# Antibody variants against the HigA antidote protein

The target is a bacterial addiction module antidote protein of the HigA family.

Target sequence: MSRQNDRLNPVHPGDVLREDFIKPMGLSAYAVAKAIGATPIAISLICRGKRGVSAEMALKLGRLFNVSPELWIGIQADYDLEIARLHCEKRIERDVHPLAGLQTAAA

Starting antibody Fv, numbered sequentially along each of VH and VL: VH: QITLKESGPTLVKPTQTLTLTCTVSGFSLTNSFIHWIRQPPGKALEWLGVIVGYVLKRYNAAFMSRLTITKDNSKNQVVLTMNNMDPVDTATYYCARLATKRNPEDYWGQGTLVTVSS VL: DIQMTQSPSSLSASVGDRVTITCKASQDVRSYVAWYQQKPGKAPKLLIYDASSRHTGVPDRFSGSGYGTDFTFTISSLQPEDIATYFCQQDIGWKPTFGQGTKLEIK

Predicted starting complex, target first:
């Protein structure tokens, strides 16, 4: 069956940027964009969940908000995996099988 | 003077839900990463999860199905809820604001021992 | 999740001895490693952050090193007050995990 509600609604890095950084600090997408040398459109697309956070953007946002860039990359990776699970996990489990006959010593 | 303090029941019966409250003082919860960490008697520290704001939450996969962390800004509180408690969940529970590379300040509550027994 | 494997699990040494504790991460954690001291009945106390940086007020005899997956914690000259359990901790991407601990005793 499906996962719990909060697992059915994966958290996009833009949700985190908008709700946990921009809004609480009284900032705007325009102000963030100017501070990091990005366009306001790029920040707006991220905040709306229409664009992911690239490695370069993770470095910029990490620097601006004083958090490790790996925070942003981790949120992005978790989001991408959850979207893939919702979209195609059952089909992959049906069509792709574990390798048979693998000989492994107990680790 | 930054402080965190855990409060809640110290005795819980198996299958019951544990609710612990971390009350913070001396800093804003808005941009703070508050972790829950537990330590069974004589054993290692186990990270349970973290909350930053209303959206960013991360949980230890081993506890994910029965763990919820929420925030109440009006009371300066972070709340841990853990369902279906079992005697193996007996531990001292800590809330903490952990140091990072860019903010090397580390703050832990004193901890609260929660015993799960019939 | 990233596992931190700490060794040894217990250690007995004399005052003045050099003590070394190691941690291995199951994945690359770069320098996002901290070392904690914990005395009975107390919360952990931060000694080292960012693999090698001493926290404020920590004596010079405590040091850390490493990058990637292999990390070392050293007490250059053991003192009686250093009896405690020591933990490593990684925190890349805001999902920290802890080593199982090393119980240090004085002979």
């Amino acid at each position: 069956m499906s996962r719990q509600n909060d697992r059915l609604n994966p958290v996009h890095p833009g949700d985190v940027l908008r709700e946990d950084f921009i809004k609480p600090m009284g900032l705007s997408a325009y102000a963030v964009a100017k501070a990091i040398g990005a366009t306001p459109i790029a920040i707006s697309l991220i905040c709306r969940g229409k664009r992911g956070v690239s490695a370069e953007m993770a470095l910029k946002l990490g620097r601006l908000f004083n958090v490790s860039p790996e925070l942003w990359i981790g949120i992005q990776a978790d989001y991408d995996l959850e979207i893939a699970r919702l979209h195609c996990e059952k089909r992959i489990e049906r069509d792709v099988h574990p390798l048979a006959g693998l000989q492994t010593a107990a680790a | 003077q930054i402080t965190l303090k855990e409060s809640g029941p110290t005795l819980v019966k198996p299958t019951q839900t544990l609710t612990l409250t971390c009350t913070v003082s001396g800093f804003s919860l808005t941009n703070s990463f508050i972790h829950w960490i537990r330590q069974p008697p004589g054993k290692a520290l186990e990270w349970l999860g973290v909350i930053v704001g209303y959206v960013l939450k991360r949980y230890n996969a081993a506890f994910m199905s029965r763990l919820t962390i929420t925030k109440d800004n009006s009371k300066n509180q972070v709340v841990l809820t853990m369902n279906n408690m079992d005697p193996v969940d007996t531990a001292t529970y800590y809330c903490a604001r952990l140091a990072t590379k860019r903010n090397p300040e580390d703050y832990w509550g004193q901890g609260t021992l929660v015993t799960v027994s019939s | 999740d990233i596992q931190m494997t700490q060794s040894p699990s217990s250690l007995s040494a004399s005052v003045g001895d050099r003590v070394t504790i190691t941690c291995k991460a199951s994945q690359d954690v770069r320098s996002y490693v901290a070392w904690y001291q914990q005395k009975p009945g107390k919360a952990p106390k931060l000694l080292i952050y960012d693999a090698s940086s001493r926290h404020t007020g920590v004596p010079d005899r405590f040091s850390g090193s490493g990058y990637g997956t292999d990390f070392t914690f050293t007490i250059s000259s053991l003192q009686p007050e250093d009896i405690a359990t020591y933990f490593c901790q990684q925190d890349i991407g805001w999902k920290p995990t802890f080593g199982q601990g090393t119980k240090l005793e004085i002979k």

All structures and binding effects described here are computed, and only experiments could confirm them.

## CDR-H2 and the target's D20

What does VH V52K do in CDR-H2? The variant is predicted to bind better than the start. Valine has no lasting contact with the target, whereas lysine hydrogen-bonds to the backbone of target D20 and rests against F21, probably thanks to its longer reach. This variant becomes the parent, the design on which further changes are made.

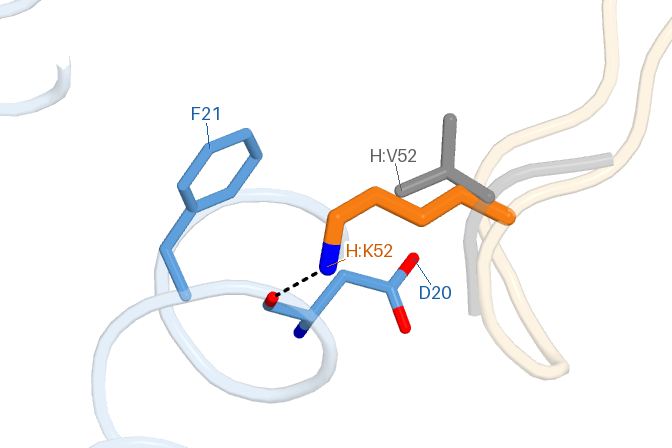
VH V52K beside target D20 and F21, with the old side chain gray, the new one orange and target residues blue. The close-ups each come from a single predicted structure, whose polar contacts are dashed; the text counts only contacts that most of the models share.

How does a nearby lysine, VH Y54K, fare? Computed binding goes up, and the change is kept. Tyrosine only grazes target D20, while the lysine residue makes a backbone hydrogen bond to it. A positive charge plausibly suits the acidic target pair E19 and D20. Elsewhere, VH F33 settles against target V67, and VH R102 comes close to the similarly charged target R63.

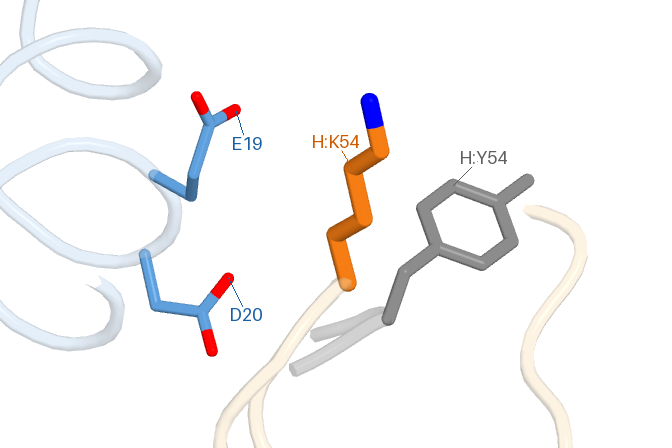
VH Y54K with target E19 and D20.

## CDR-H2, CDR-H3 and CDR-L3

What happens with VH G53D/R102W? This variant is predicted to bind far worse and is dropped. In the parent, VH G53 lightly touches target D20, and VH R102 in CDR-H3 lies against target N66. The variant cannot be placed reliably on the target, so contacts offer no explanation, and neither change can be blamed alone.

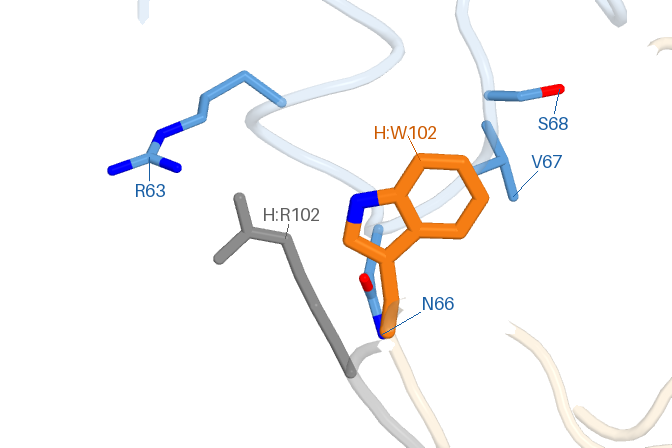
VH R102W near target R63, N66, V67 and S68, with the variant laid onto the parent's pose.

Does VL G93N, in CDR-L3, make a difference? Computed binding stays about level, so the parent is retained. Glycine and asparagine both merely brush target S68, E70 and L71, suggesting room for a side chain that adds little here.

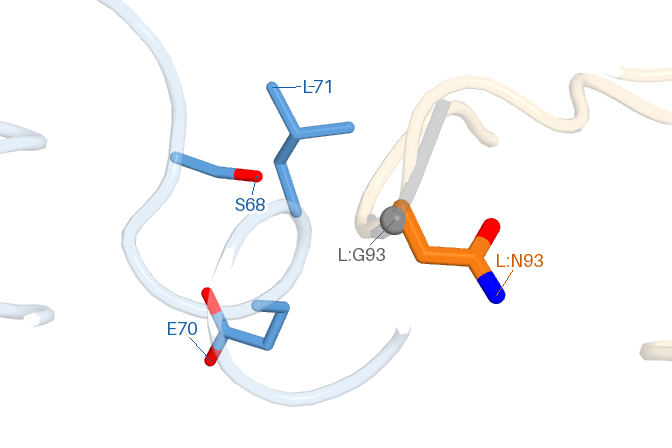
VL G93N with target S68, E70 and L71.

What about VH G53R on its own? It is expected to hurt badly and is not kept. Glycine's slight contact with target D20 gives way to a complex that cannot be modelled with confidence. The loop may lack room for arginine, or may need a backbone shape that glycine adopts most easily.

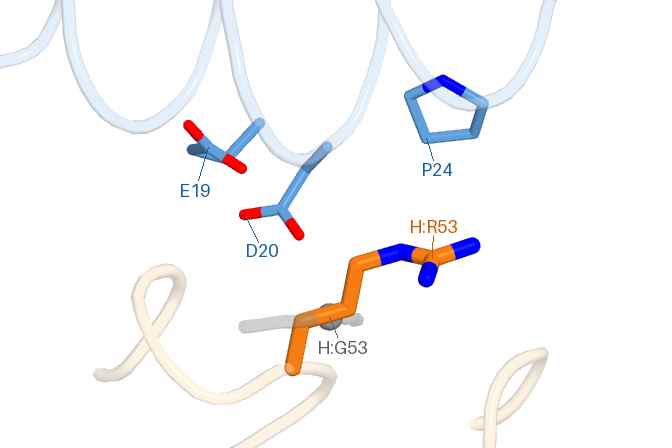
VH G53R with target E19, D20 and P24.

How does VH K52H/R102N compare with the parent? It is predicted to bind worse, and the parent stays. Histidine loses lysine's hydrogen bond to target D20 and its packing against F21, and VH F33 leaves target V67. Meanwhile, asparagine removes the positive charge near target R63 and hydrogen-bonds to N66, and VH R58 gains a hydrogen bond to the backbone of target G74. The losses may outweigh the gains, though the two changes cannot be separated.

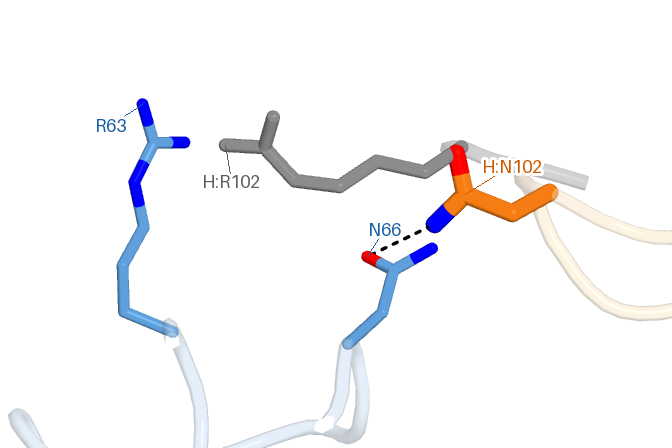
VH R102N with target R63 and N66.

What follows when VL W94K replaces an aromatic ring with a charge? Computed binding goes up, making this the new parent. Tryptophan lies against target V67 and L71, while lysine keeps only L71, and VH K52 loses its hydrogen bond to target D20. These contacts do not explain the gain, although a positive charge may suit the neighborhood of target E70.

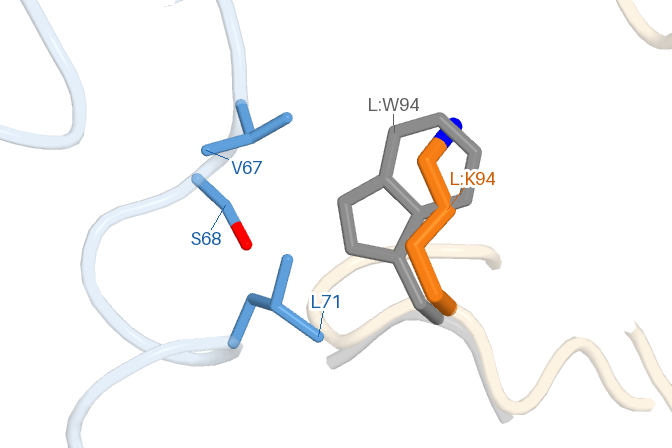
VL W94K with target V67, S68 and L71.

What does shortening a CDR-H2 side chain with VH L56A do? Computed binding falls sharply, so leucine stays. It nestles among target V16, D20, F21, L71 and I75 and makes a backbone hydrogen bond to D20, whereas the alanine variant has no dependable placement. A methyl group is probably too small to fill this largely hydrophobic patch.

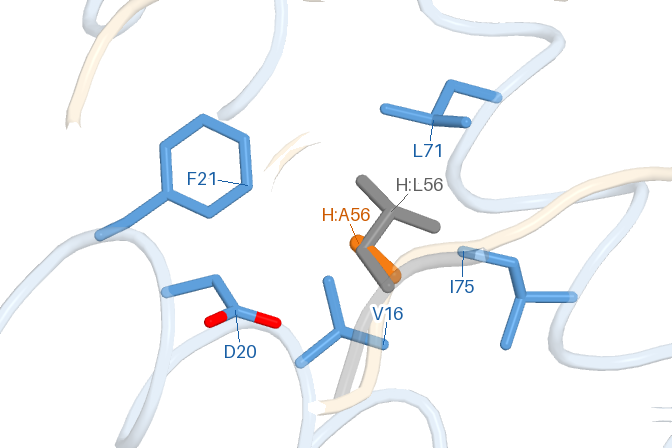
VL-paired heavy chain change VH L56A with target V16, D20, F21, L71 and I75.

How does a hydrophobic residue fare in VH G53I? The variant is predicted to bind far worse and is set aside. Where glycine skims target D20, isoleucine leaves the binding arrangement uncertain. Since arginine is also costly, the trouble seems to be bulk or backbone shape more than charge.

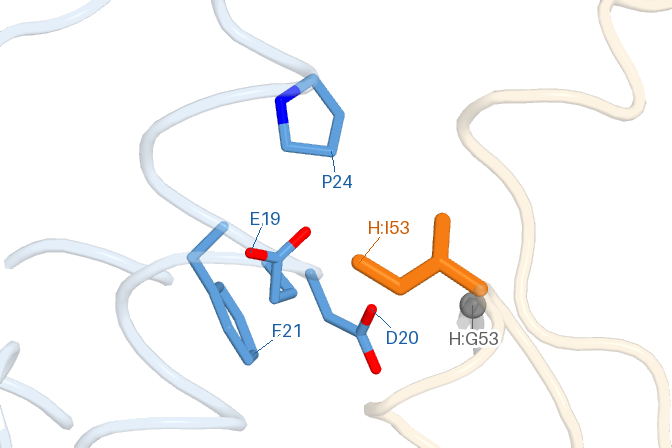
VH G53I near target E19, D20, F21 and P24, with the variant laid onto the parent's pose.

## Around the target's N66, S68 and E70

Does removing one carbon with VL I92V matter? It is expected to hurt, and isoleucine is retained. Both residues lean on target E70, but the backbone hydrogen bond to S68 disappears with valine. The larger side chain may help hold CDR-L3 where that bond can form.

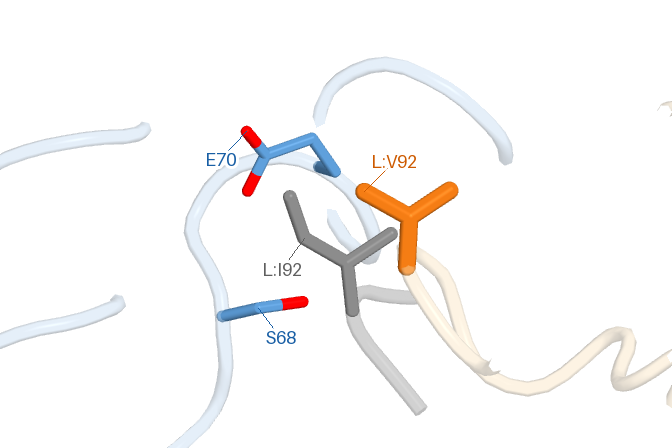
VL I92V with target S68 and E70.

What comes of the combination VH R102L/VL G93N? It is predicted to bind better, and both changes carry forward. Leucine gives up arginine's hydrogen bonds to target N66 and the R63 backbone, but still rests on N66 and removes a likely repulsion from R63. VL N93 now packs against target E70, VL R30 gains a salt bridge to that glutamate, and VH R58 meets target L71. VL G93N alone makes little difference on an earlier parent, which hints at a role for leucine without isolating it.

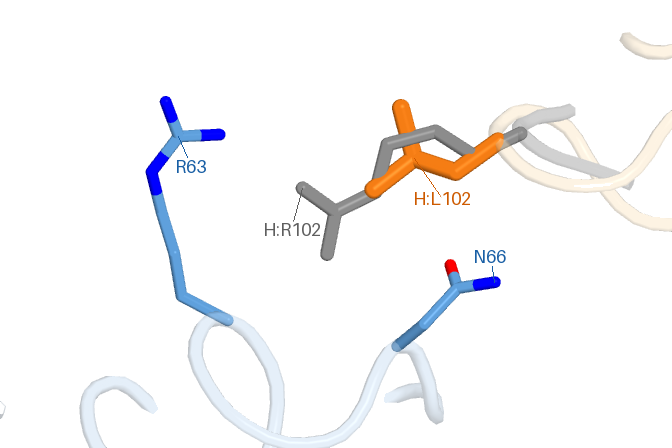
VH R102L with target R63 and N66.

## CDR-H2, CDR-L3 and CDR-H1

What is the effect of a constrained backbone, as in VH G53P? Computed binding goes down steeply, and glycine remains. Proline loses the faint contact with target D20, and the antibody shifts on the target. VH K54 loses a salt bridge to target E19, while VH F33 and V55 part from target V67 and V11, respectively. This fits the idea that the loop needs glycine's small size or flexibility.

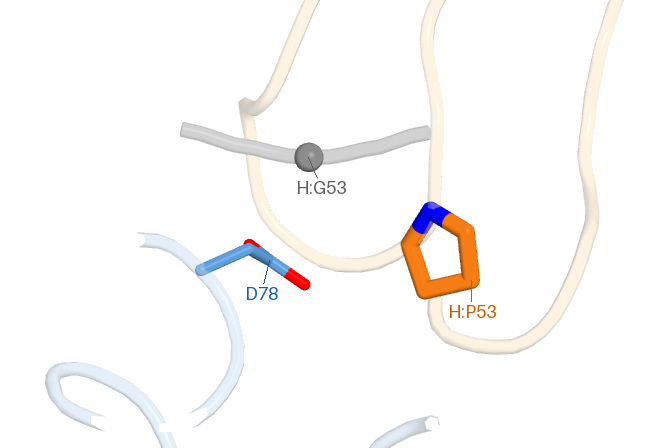
VH G53P with target D78, showing the parent laid onto the new pose.

Does moving a side-chain branch with VL I92L alter anything? The variant is predicted to bind about as well as the parent, which is kept. Leucine preserves both the packing against target E70 and the backbone hydrogen bond to S68, so size may matter more than branching here. VH K54 loses its salt bridge to target E19, with no evident net cost.

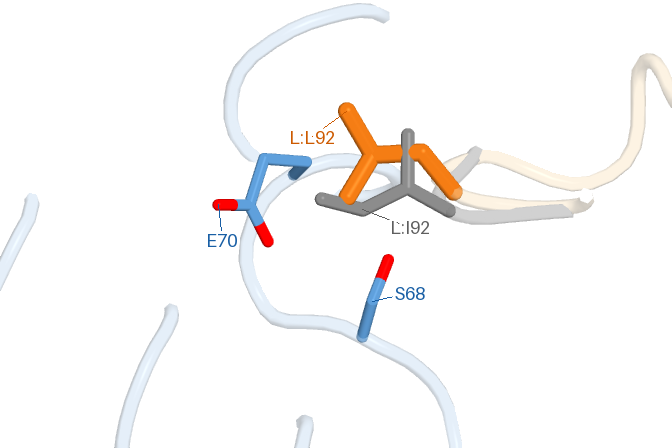
VL I92L with target S68 and E70.

What does VH T30R bring to CDR-H1? It is expected neither to help nor to hurt appreciably, and is not adopted. Threonine hardly reaches target P24, while arginine lies against it. An added contact need not improve computed binding, perhaps because holding a flexible side chain still has its own cost.

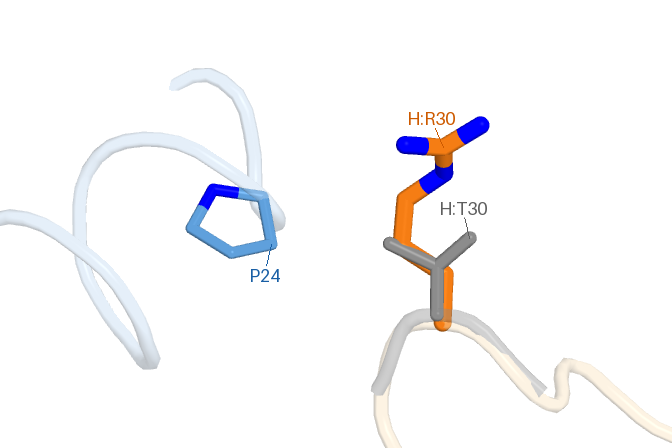
VH T30R with target P24.

How does VL K94I fare beside the target's hydrophobic L71? Computed binding goes down, so lysine stays. Both side chains contact target L71, and VH L56 even gains contact with it, so packing does not account for the drop. With tryptophan and isoleucine both behind lysine, this position may prefer a charged or polar tip.

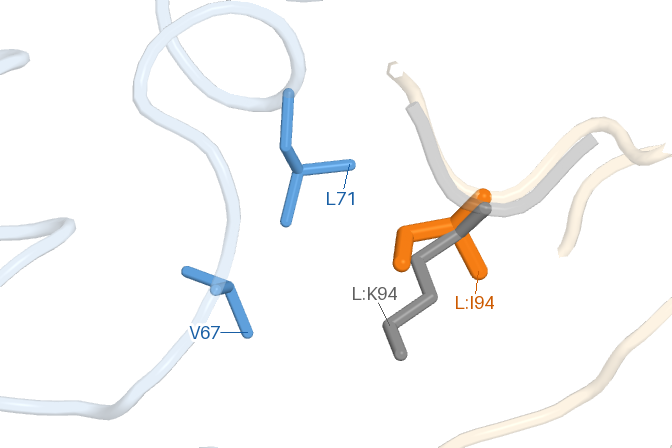
VL K94I with target V67 and L71.

## The interface as a whole

The best design overall carries VH V52K/Y54K/R102L and VL G93N/W94K. It is predicted to bind far better than the start, and its interface is modelled with confidence.

Final sequence: VH: QITLKESGPTLVKPTQTLTLTCTVSGFSLTNSFIHWIRQPPGKALEWLGVIKGKVLKRYNAAFMSRLTITKDNSKNQVVLTMNNMDPVDTATYYCARLATKLNPEDYWGQGTLVTVSS VL: DIQMTQSPSSLSASVGDRVTITCKASQDVRSYVAWYQQKPGKAPKLLIYDASSRHTGVPDRFSGSGYGTDFTFTISSLQPEDIATYFCQQDINKKPTFGQGTKLEIK

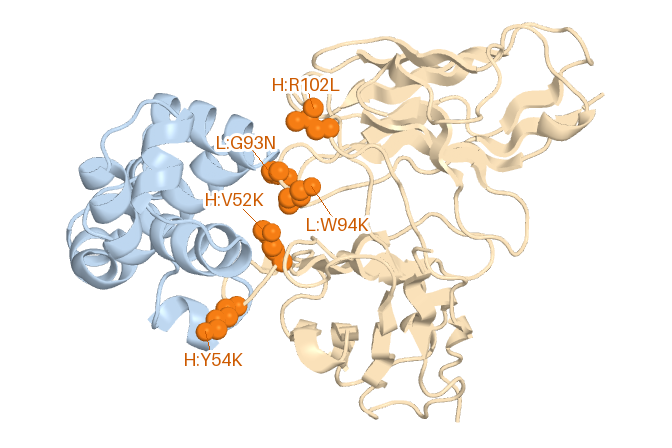
The final complex, with the target pale blue, the binder pale orange and side chains that differ from the start as orange spheres.

The predictions favor a CDR-H2 that combines hydrophobic packing with positive charge. VH V55 and L56 cover the surface around target V16 and, along with VH K54, make backbone hydrogen bonds to target D20. Around them, VH K52 rests on target F21, while VH K54 and R58 form salt bridges with target E19 and D78, respectively.

Along the target's stretch from N66 to L71, they favor isoleucine or leucine at VL 92 and lysine at VL 94. Leucine at VH 102 and asparagine at VL 93 are supported as a pair. VH F33 on target V67, VL Y32 on target S68 and the salt bridge from VL R30 to target E70 complete the modelled interface, though no variant tests them.

Above all, the predictions favor keeping glycine at VH 53 and a large hydrophobic side chain at VH 56. They also argue against shrinking VL 92 to valine or placing tryptophan or isoleucine at VL 94.